# Reshaping a minibinder against a PilZ domain-containing protein

Let's begin with the surface the binder covered: a mostly helical patch, mixing hydrophobic, polar and charged side chains, on a PilZ domain-containing protein from Terriglobus roseus.

Here is the target: MADKFQHEPAQPQIRLQGFTHSQHAVLLPRLTRAIDVAGGWVLRRRVLSATAVELSIELQFPALPEIYGALLGCGLQLTRDSHHALSERCNCSLHMRPRRGTSSYLLIRLEVHFRPEPIQPLDPTRP

And here is the starting minibinder, 94 residues long: QLEEELFDDSMQRQYGRVFLLAYRKFQKKISKGKKKKAYKKFDKFRKVFLKIIAEQEKKNSKKKAIEHMEILEKLLDNDDDDDEEDELLDLLLR

The predicted pose of the binder on its target:
Amino acid sequence: MADKFQHEPAQPQIRLQGFTHSQHAVLLPRLTRAIDVAGGWVLRRRVLSATAVELSIELQFPALPEIYGALLGCGLQLTRDSHHALSERCNCSLHMRPRRGTSSYLLIRLEVHFRPEPIQPLDPTRP
Amino acid sequence: QLEEELFDDSMQRQYGRVFLLAYRKFQKKISKGKKKKAYKKFDKFRKVFLKIIAEQEKKNSKKKAIEHMEILEKLLDNDDDDDEEDELLDLLLR
């Protein structure tokens, strides 16, 4: 399916990219649990390729620093642009007044790229 | 087995933990009315944090990682010493 139904509403979004040498069967449950504990919610998982998955994560804006810490805590290596985007938004979060009464939701679209570890050159038998 | 932690992953956890500590510290100072100084110090911390991450991506050294963590922790403890913070930034930049 092409993106011909891609009509995104006017809500704030952050696109992030990270990579891992962990297998998807290990990392995705760990990420989902850490995100939940941090106050976010994985709305959707979408397979982008044999080696990449997109997670759509919803959170209220004040939870963003906890989400950032959770991503790092799971060992996901974020790109430099992703670090900049997250830390800048956390800086903005410090400036927001709790009394504004605006419940701001943030949508994170996180691409997780699974890279194999460097192949051990020797022995497919036991190490 | 489930609790086996990889050594390489421990530095990324430390970066996450230290960032959260900084955020909470300066958020508390803002709630106590020290807004201008706290905004300025968190922004300085954030810039150093990003620089350290970029340096670790280029050359991952355990010795440098320890030095970088000490710089970040000093920024958290420094209440009012801009000259010391400038020296830490100069050491990082070389």

Every structure and every shift in binding I'll describe came from computation, with nothing measured. Each trial was compared with the baseline, the best design up to that point, and its changes were dropped unless I say they were kept.

## Trial 1: R24->Q/Y39->F

The binder's R24, on helix 1, formed a salt bridge with target E66, and its Y39, on helix 2, lay against target L94 and H95. With both changes in place, predicted binding was about the same as for the baseline. Glutamine hydrogen-bonded to E66 and phenylalanine kept the tyrosine's neighbours, so the charge and the hydroxyl seemed dispensable.

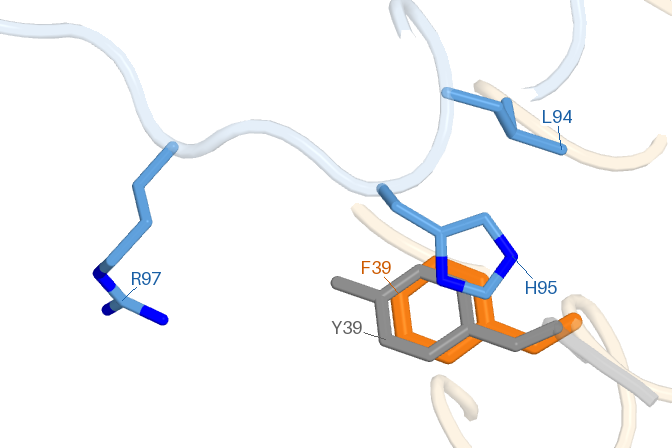
Y39->F beside target L94, H95 and R97, with the old side chain gray, the new one orange and target residues blue. Throughout, dashed lines are the polar contacts of just the one model drawn; some don't hold up in repeat predictions, and the text doesn't count them.

## Trial 2: Q27->M

Binder Q27, on helix 1, rested on target L94. In the Q27->M variant, predicted recognition of the target was poorer. Methionine still met L94, but binder Y23 lost its packing against target C90 and S93. That rearrangement may have outweighed the hydrogen bonds gained along helix 2.

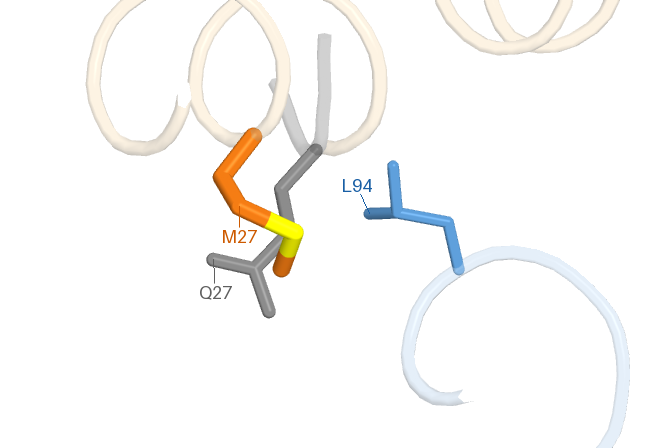
Q27->M beside target L94.

## Trial 3: F49->V

On helix 2, binder F49 leaned against target Y68. Of the baseline and this variant, the better predicted binder was the baseline, by far. The variant could not be placed reliably on the target. Perhaps valine was too small to replace a ring that supported both the interface and the binder's fold.

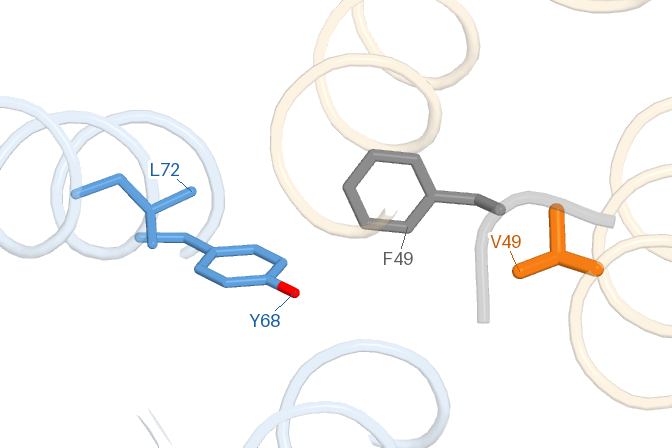
F49->V with target Y68 and L72.

## Trial 4: Y23->R/K35->Q

Binder Y23, on helix 1, nestled among target P65, C90, S93 and L94, hydrogen-bonding to S93. Binder K35, on helix 2, sat near another positive charge, target R97. For predicted binding, the pair was harmful. Arginine kept only P65, glutamine grazed target H95, and binder R24 lost its salt bridge. I suspect the missing tyrosine, though neither change was tried alone.

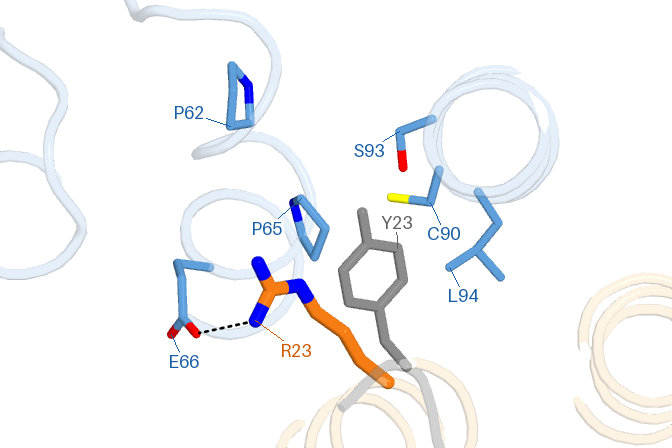
Y23->R among target P65, C90, S93 and L94.

## Trial 5: Q27->M/L50->I

The methionine returned at binder Q27, beside target L94, along with a change to helix 2's L50, which touched target H83 and H84. Against the baseline, modelled binding was far weaker. Methionine held L94 and isoleucine added target S87, but binder F19, L20 and Y23 each lost some packing. Since Q27->M alone cost less, isoleucine's branching near the backbone probably added to the damage.

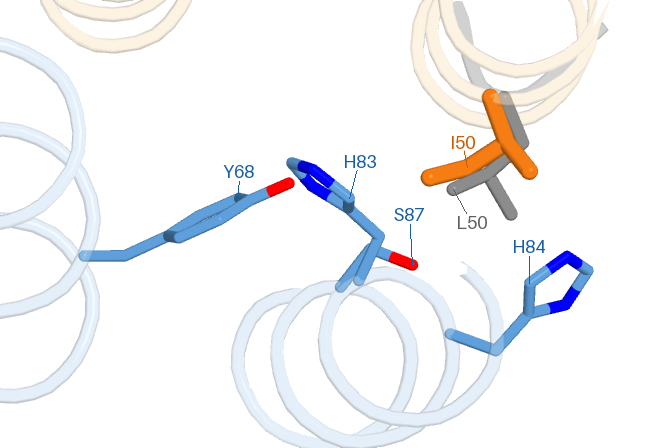
L50->I with target Y68, H83, H84 and S87.

## Trial 6: R13->I

Binder R13, on helix 1, touched target G73 and hydrogen-bonded to its backbone, close to target R30. With R13->I in place, predicted binding was stronger than for the baseline, and the change was kept. Isoleucine still covered G73, and binder E57 gained a salt bridge to target R80. Relieving the repulsion between arginines was plausibly worth more than the lost hydrogen bond.

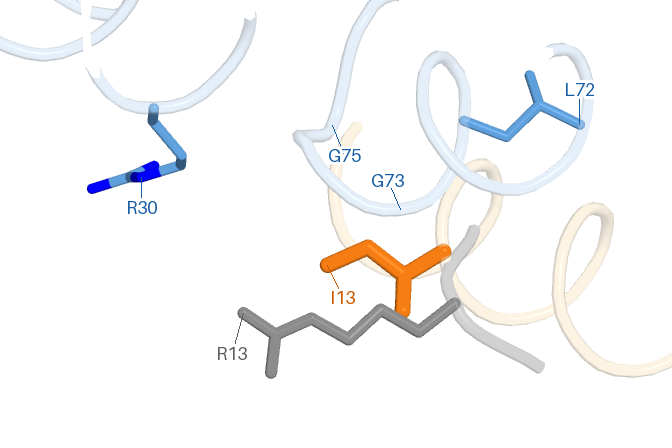
R13->I near target R30, L72, G73 and G75.

## Trial 7: E3->K/E4->N

Binder E3 and E4, at the start of helix 1, had no lasting contact with the target. In this variant, computed recognition was better, and it became the baseline. Neither new residue settled on the target, so contacts don't explain the gain. Reducing the binder's negative charge is one possibility.

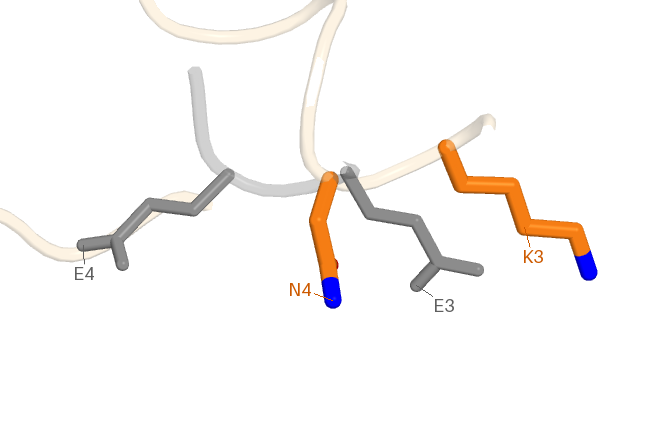
E3->K/E4->N, with the old binder laid onto the new pose and no target residue close enough to draw.

## Trial 8: L20->F/A54->E

Binder L20, on helix 1, fitted against target P65, E66 and G69, while A54, on the binder's helix 2, touched target R80. Between baseline and variant, the baseline was predicted to bind far better. No trustworthy bound arrangement emerged. Phenylalanine may have been too bulky so near the target's helix, but the glutamate could also have been responsible.

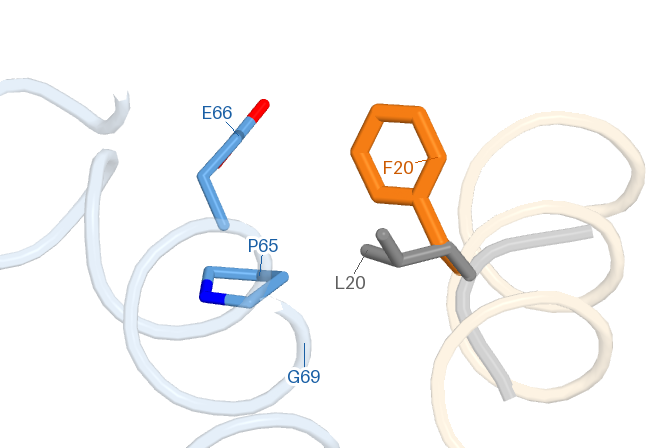
L20->F with target P65, E66 and G69.

## Trial 9: A54->Y

Next, binder A54, target R80's neighbour, changed alone. For modelled binding, A54->Y was very harmful. Tyrosine still lay against R80 and no other contact shifted, leaving this large loss without an evident cause.

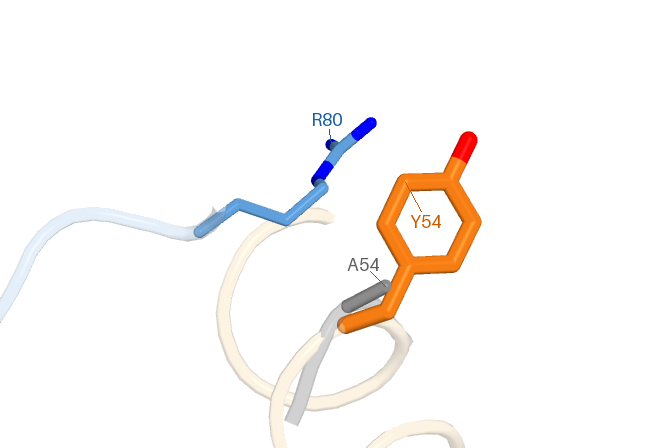
A54->Y beside target R80.

## Trial 10: R24->Q/F42->A

Binder R24 paired with target E66, and helix 2's F42 covered target N91 and L94. Set against the baseline, the variant was equivalent in predicted binding. Glutamine had no steady partner this time, while the alanine's backbone hydrogen-bonded to N91. Binder F26 came onto target L94, possibly compensating for the missing ring.

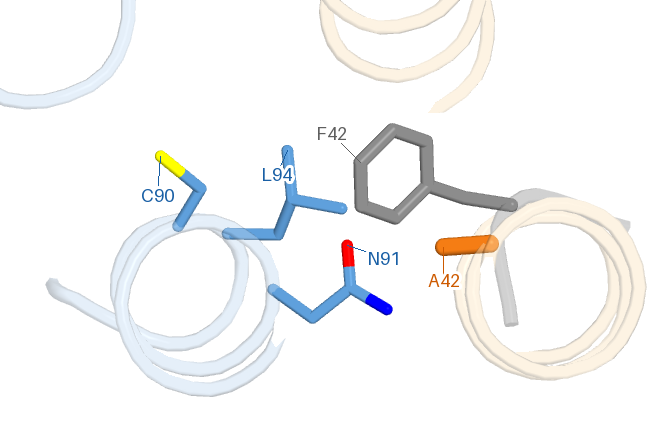
F42->A with target C90, N91 and L94.

## Trial 11: Q27->W/D43->S

Binder Q27 sat on target L94, and D43, on the binder's helix 2, just brushed target N91. With these changes in place, expected binding roughly matched the baseline's. Both contacts persisted, and binder R46 gained hydrogen bonds to target S87 and the H84 backbone. Position 27 apparently had room for a large ring, so size alone is unlikely to explain methionine's earlier result.

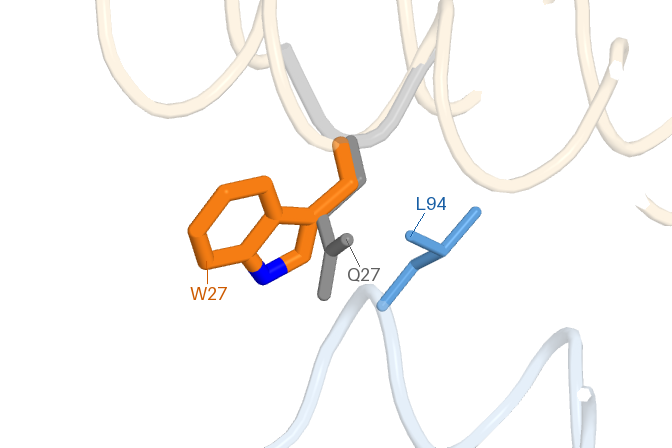
Q27->W beside target L94.

## Trial 12: D8->S/Q12->A

On helix 1, binder D8 had no stable target partner, while binder Q12 touched target G75 and Q77. In this variant, predicted recognition was better, and both changes were kept. Serine skimmed Q77 and alanine retained the glutamine's contacts. Binder D9 gained a hydrogen bond to target Q77, and the backbones of binder I13 and target L72 formed another. Together, the smaller side chains may have let the helix settle closer.

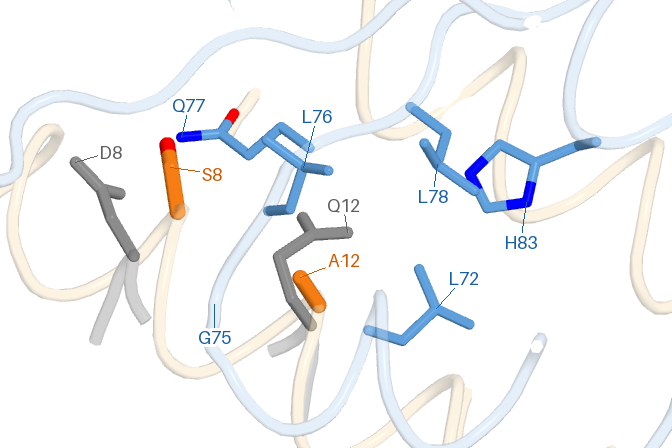
D8->S/Q12->A with target residues including L72, G75 and Q77.

## Trial 13: M69->A

Binder M69, on helix 3, made no sustained contact with the target. Of the two designs, the better predicted binder was the baseline. Alanine made no such contact either, so the interface offered no explanation. Methionine may have helped hold the binder's helices together.

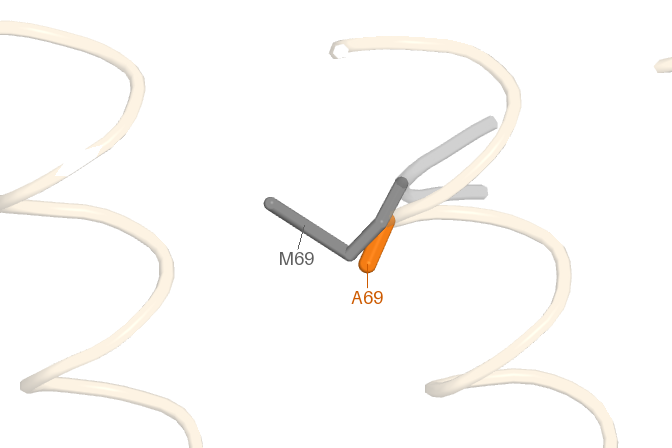
M69->A, with no target residue near enough to show.

## Trial 14: F7->Y/I53->V

Binder F7, on helix 1, lacked a regular target partner, and binder I53, on helix 2, pressed against target H83. For computed binding, the pair was harmful. Tyrosine only just reached target Q77, valine kept H83, and binder Y23 lost its hydrogen bond to target S93. That loss may have mattered, but I can't assign it to either change.

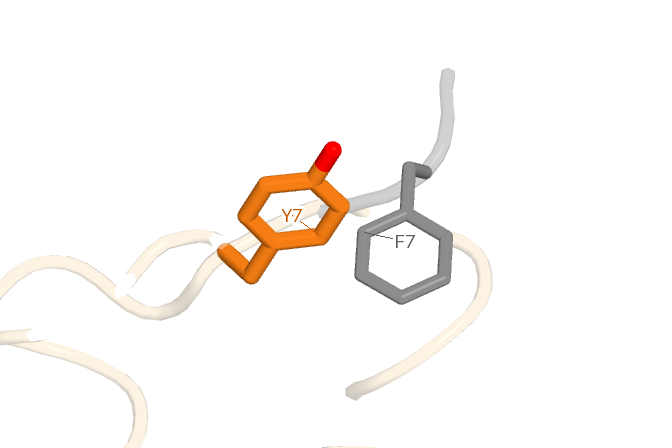
F7->Y, with the old binder overlaid on the new pose and no target residue within drawing range.

## Trial 15: Y23->S/I30->M

Binder Y23 touched target P65, C90 and L94 and hydrogen-bonded to S93. Further along helix 1, binder I30 also met L94. Versus the baseline, predicted binding was far weaker. Methionine kept L94, but serine managed only a glancing contact with P65. As in trial 4, losing the tyrosine was the likely, though unproven, cause.

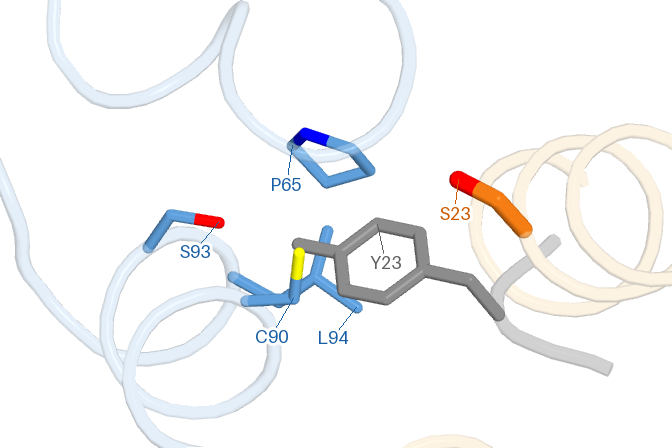
Y23->S among target P65, C90, S93 and L94.

## Trial 16: F42->L/E57->S

On helix 2, binder F42 lay over target N91 and L94, and binder E57 formed the salt bridge with target R80. With both replaced, modelled binding was far weaker than for the baseline. Leucine kept the ring's neighbours, but serine hardly reached R80, and binder Y23 lost its hydrogen bond. Since alanine had been tolerated at position 42, the broken salt bridge is my first suspect.

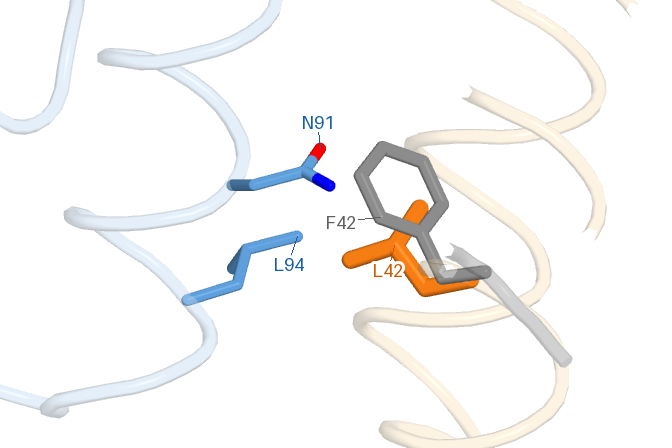
F42->L with target N91 and L94.

## Trial 17: D9->N/E57->A

Binder D9, on helix 1, touched target G75 and hydrogen-bonded to Q77, while binder E57 paired with target R80. In this variant, recognition was predicted to be poorer. Neither replacement held on to the target, and the backbone bond between binder I13 and target L72 disappeared. Losing either acidic side chain could have accounted for it.

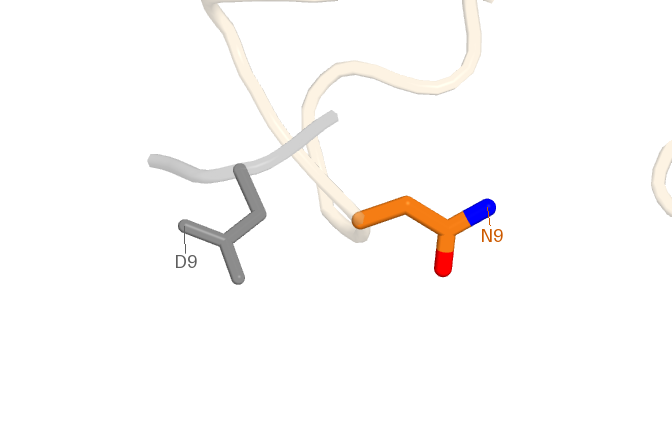
D9->N, with the old binder superimposed on the new pose and no target residue close enough to appear.

## Trial 18: F42->Y/A54->F

Binder F42 contacted target N91 and L94, and binder A54 contacted target R80. Of the baseline and this variant, neither was the clearly better predicted binder. Tyrosine kept the same partners and phenylalanine spread across target R80, H83 and H84, perhaps offsetting packing lost along helix 1. So bulk alone seems a poor explanation for A54->Y, whose hydroxyl or different company at position 42 may have mattered.

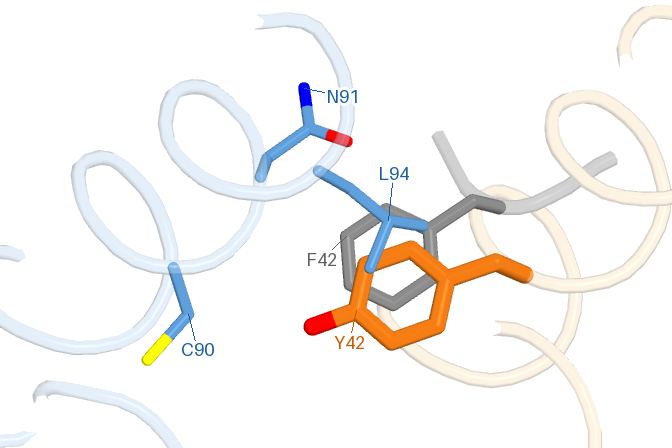
F42->Y with target C90, N91 and L94.

## Trial 19: R24->Y/Q27->K

Binder R24 was salt-bridged to target E66, and binder Q27 lay beside target L94. For predicted binding, these changes were inconsequential. Tyrosine rested against E66 and hydrogen-bonded to it, while binder L20 lost touch with that residue. Lysine kept L94, presumably through its hydrocarbon stem. Both positions seemed able to exchange one kind of contact for another.

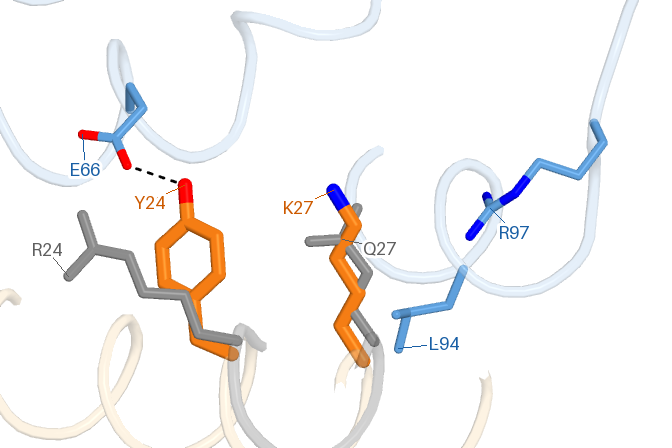
R24->Y/Q27->K with target E66, L94 and R97.

## The final design: E3->K/E4->N/D8->S/Q12->A/R13->I

The best design combined the changes from trials 6, 7 and 12. It had a confidently modelled interface and was predicted to bind far better than the starting design.

Here is its sequence: QLKNELFSDSMAIQYGRVFLLAYRKFQKKISKGKKKKAYKKFDKFRKVFLKIIAEQEKKNSKKKAIEHMEILEKLLDNDDDDDEEDELLDLLLR

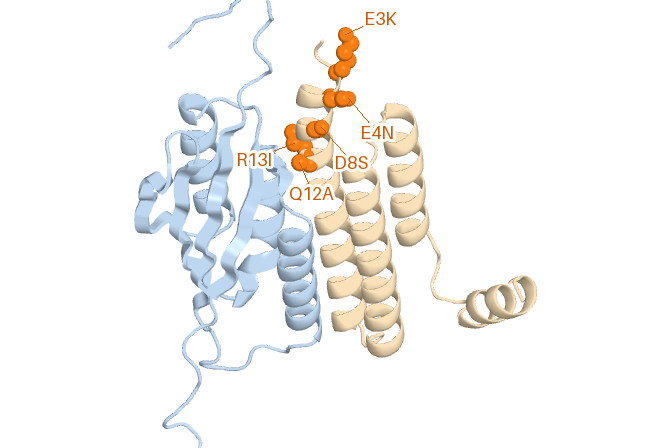
The whole final complex, with the target pale blue, the binder pale orange and side chains that differ from the start as orange spheres.

So what did this target want from a binder? Near target L72 through Q77, the predictions favored small side chains at binder positions 8 and 12, tested together, and an uncharged isoleucine at 13, where arginine had faced target R30. They also favored lysine and asparagine over the glutamates at binder positions 3 and 4, for reasons the contacts didn't reveal.

Across the target's helices, the predictions favored keeping the binder's aromatic and aliphatic residues: Y23 between target P65 and S93, L20 by target G69, L50 and I53 on target H83, and F49, which began against target Y68. Binder F19 also sat on Y68 but was never varied. For polar contacts, they favored binder D9 facing target Q77 and binder E57 facing target R80. Of these residues, only F49 was changed alone, so the other assignments remain inferences.

Binder positions 24, 27, 39, 42 and 43 accepted some substitutions without a predicted gain. The single changes to avoid were methionine at 27, valine at 49, tyrosine at 54 and alanine at 69, and every pair that removed binder Y23 or E57 also lost ground. Overall, the predictions favored preserving the central packing while trimming bulk and charge from the early part of helix 1.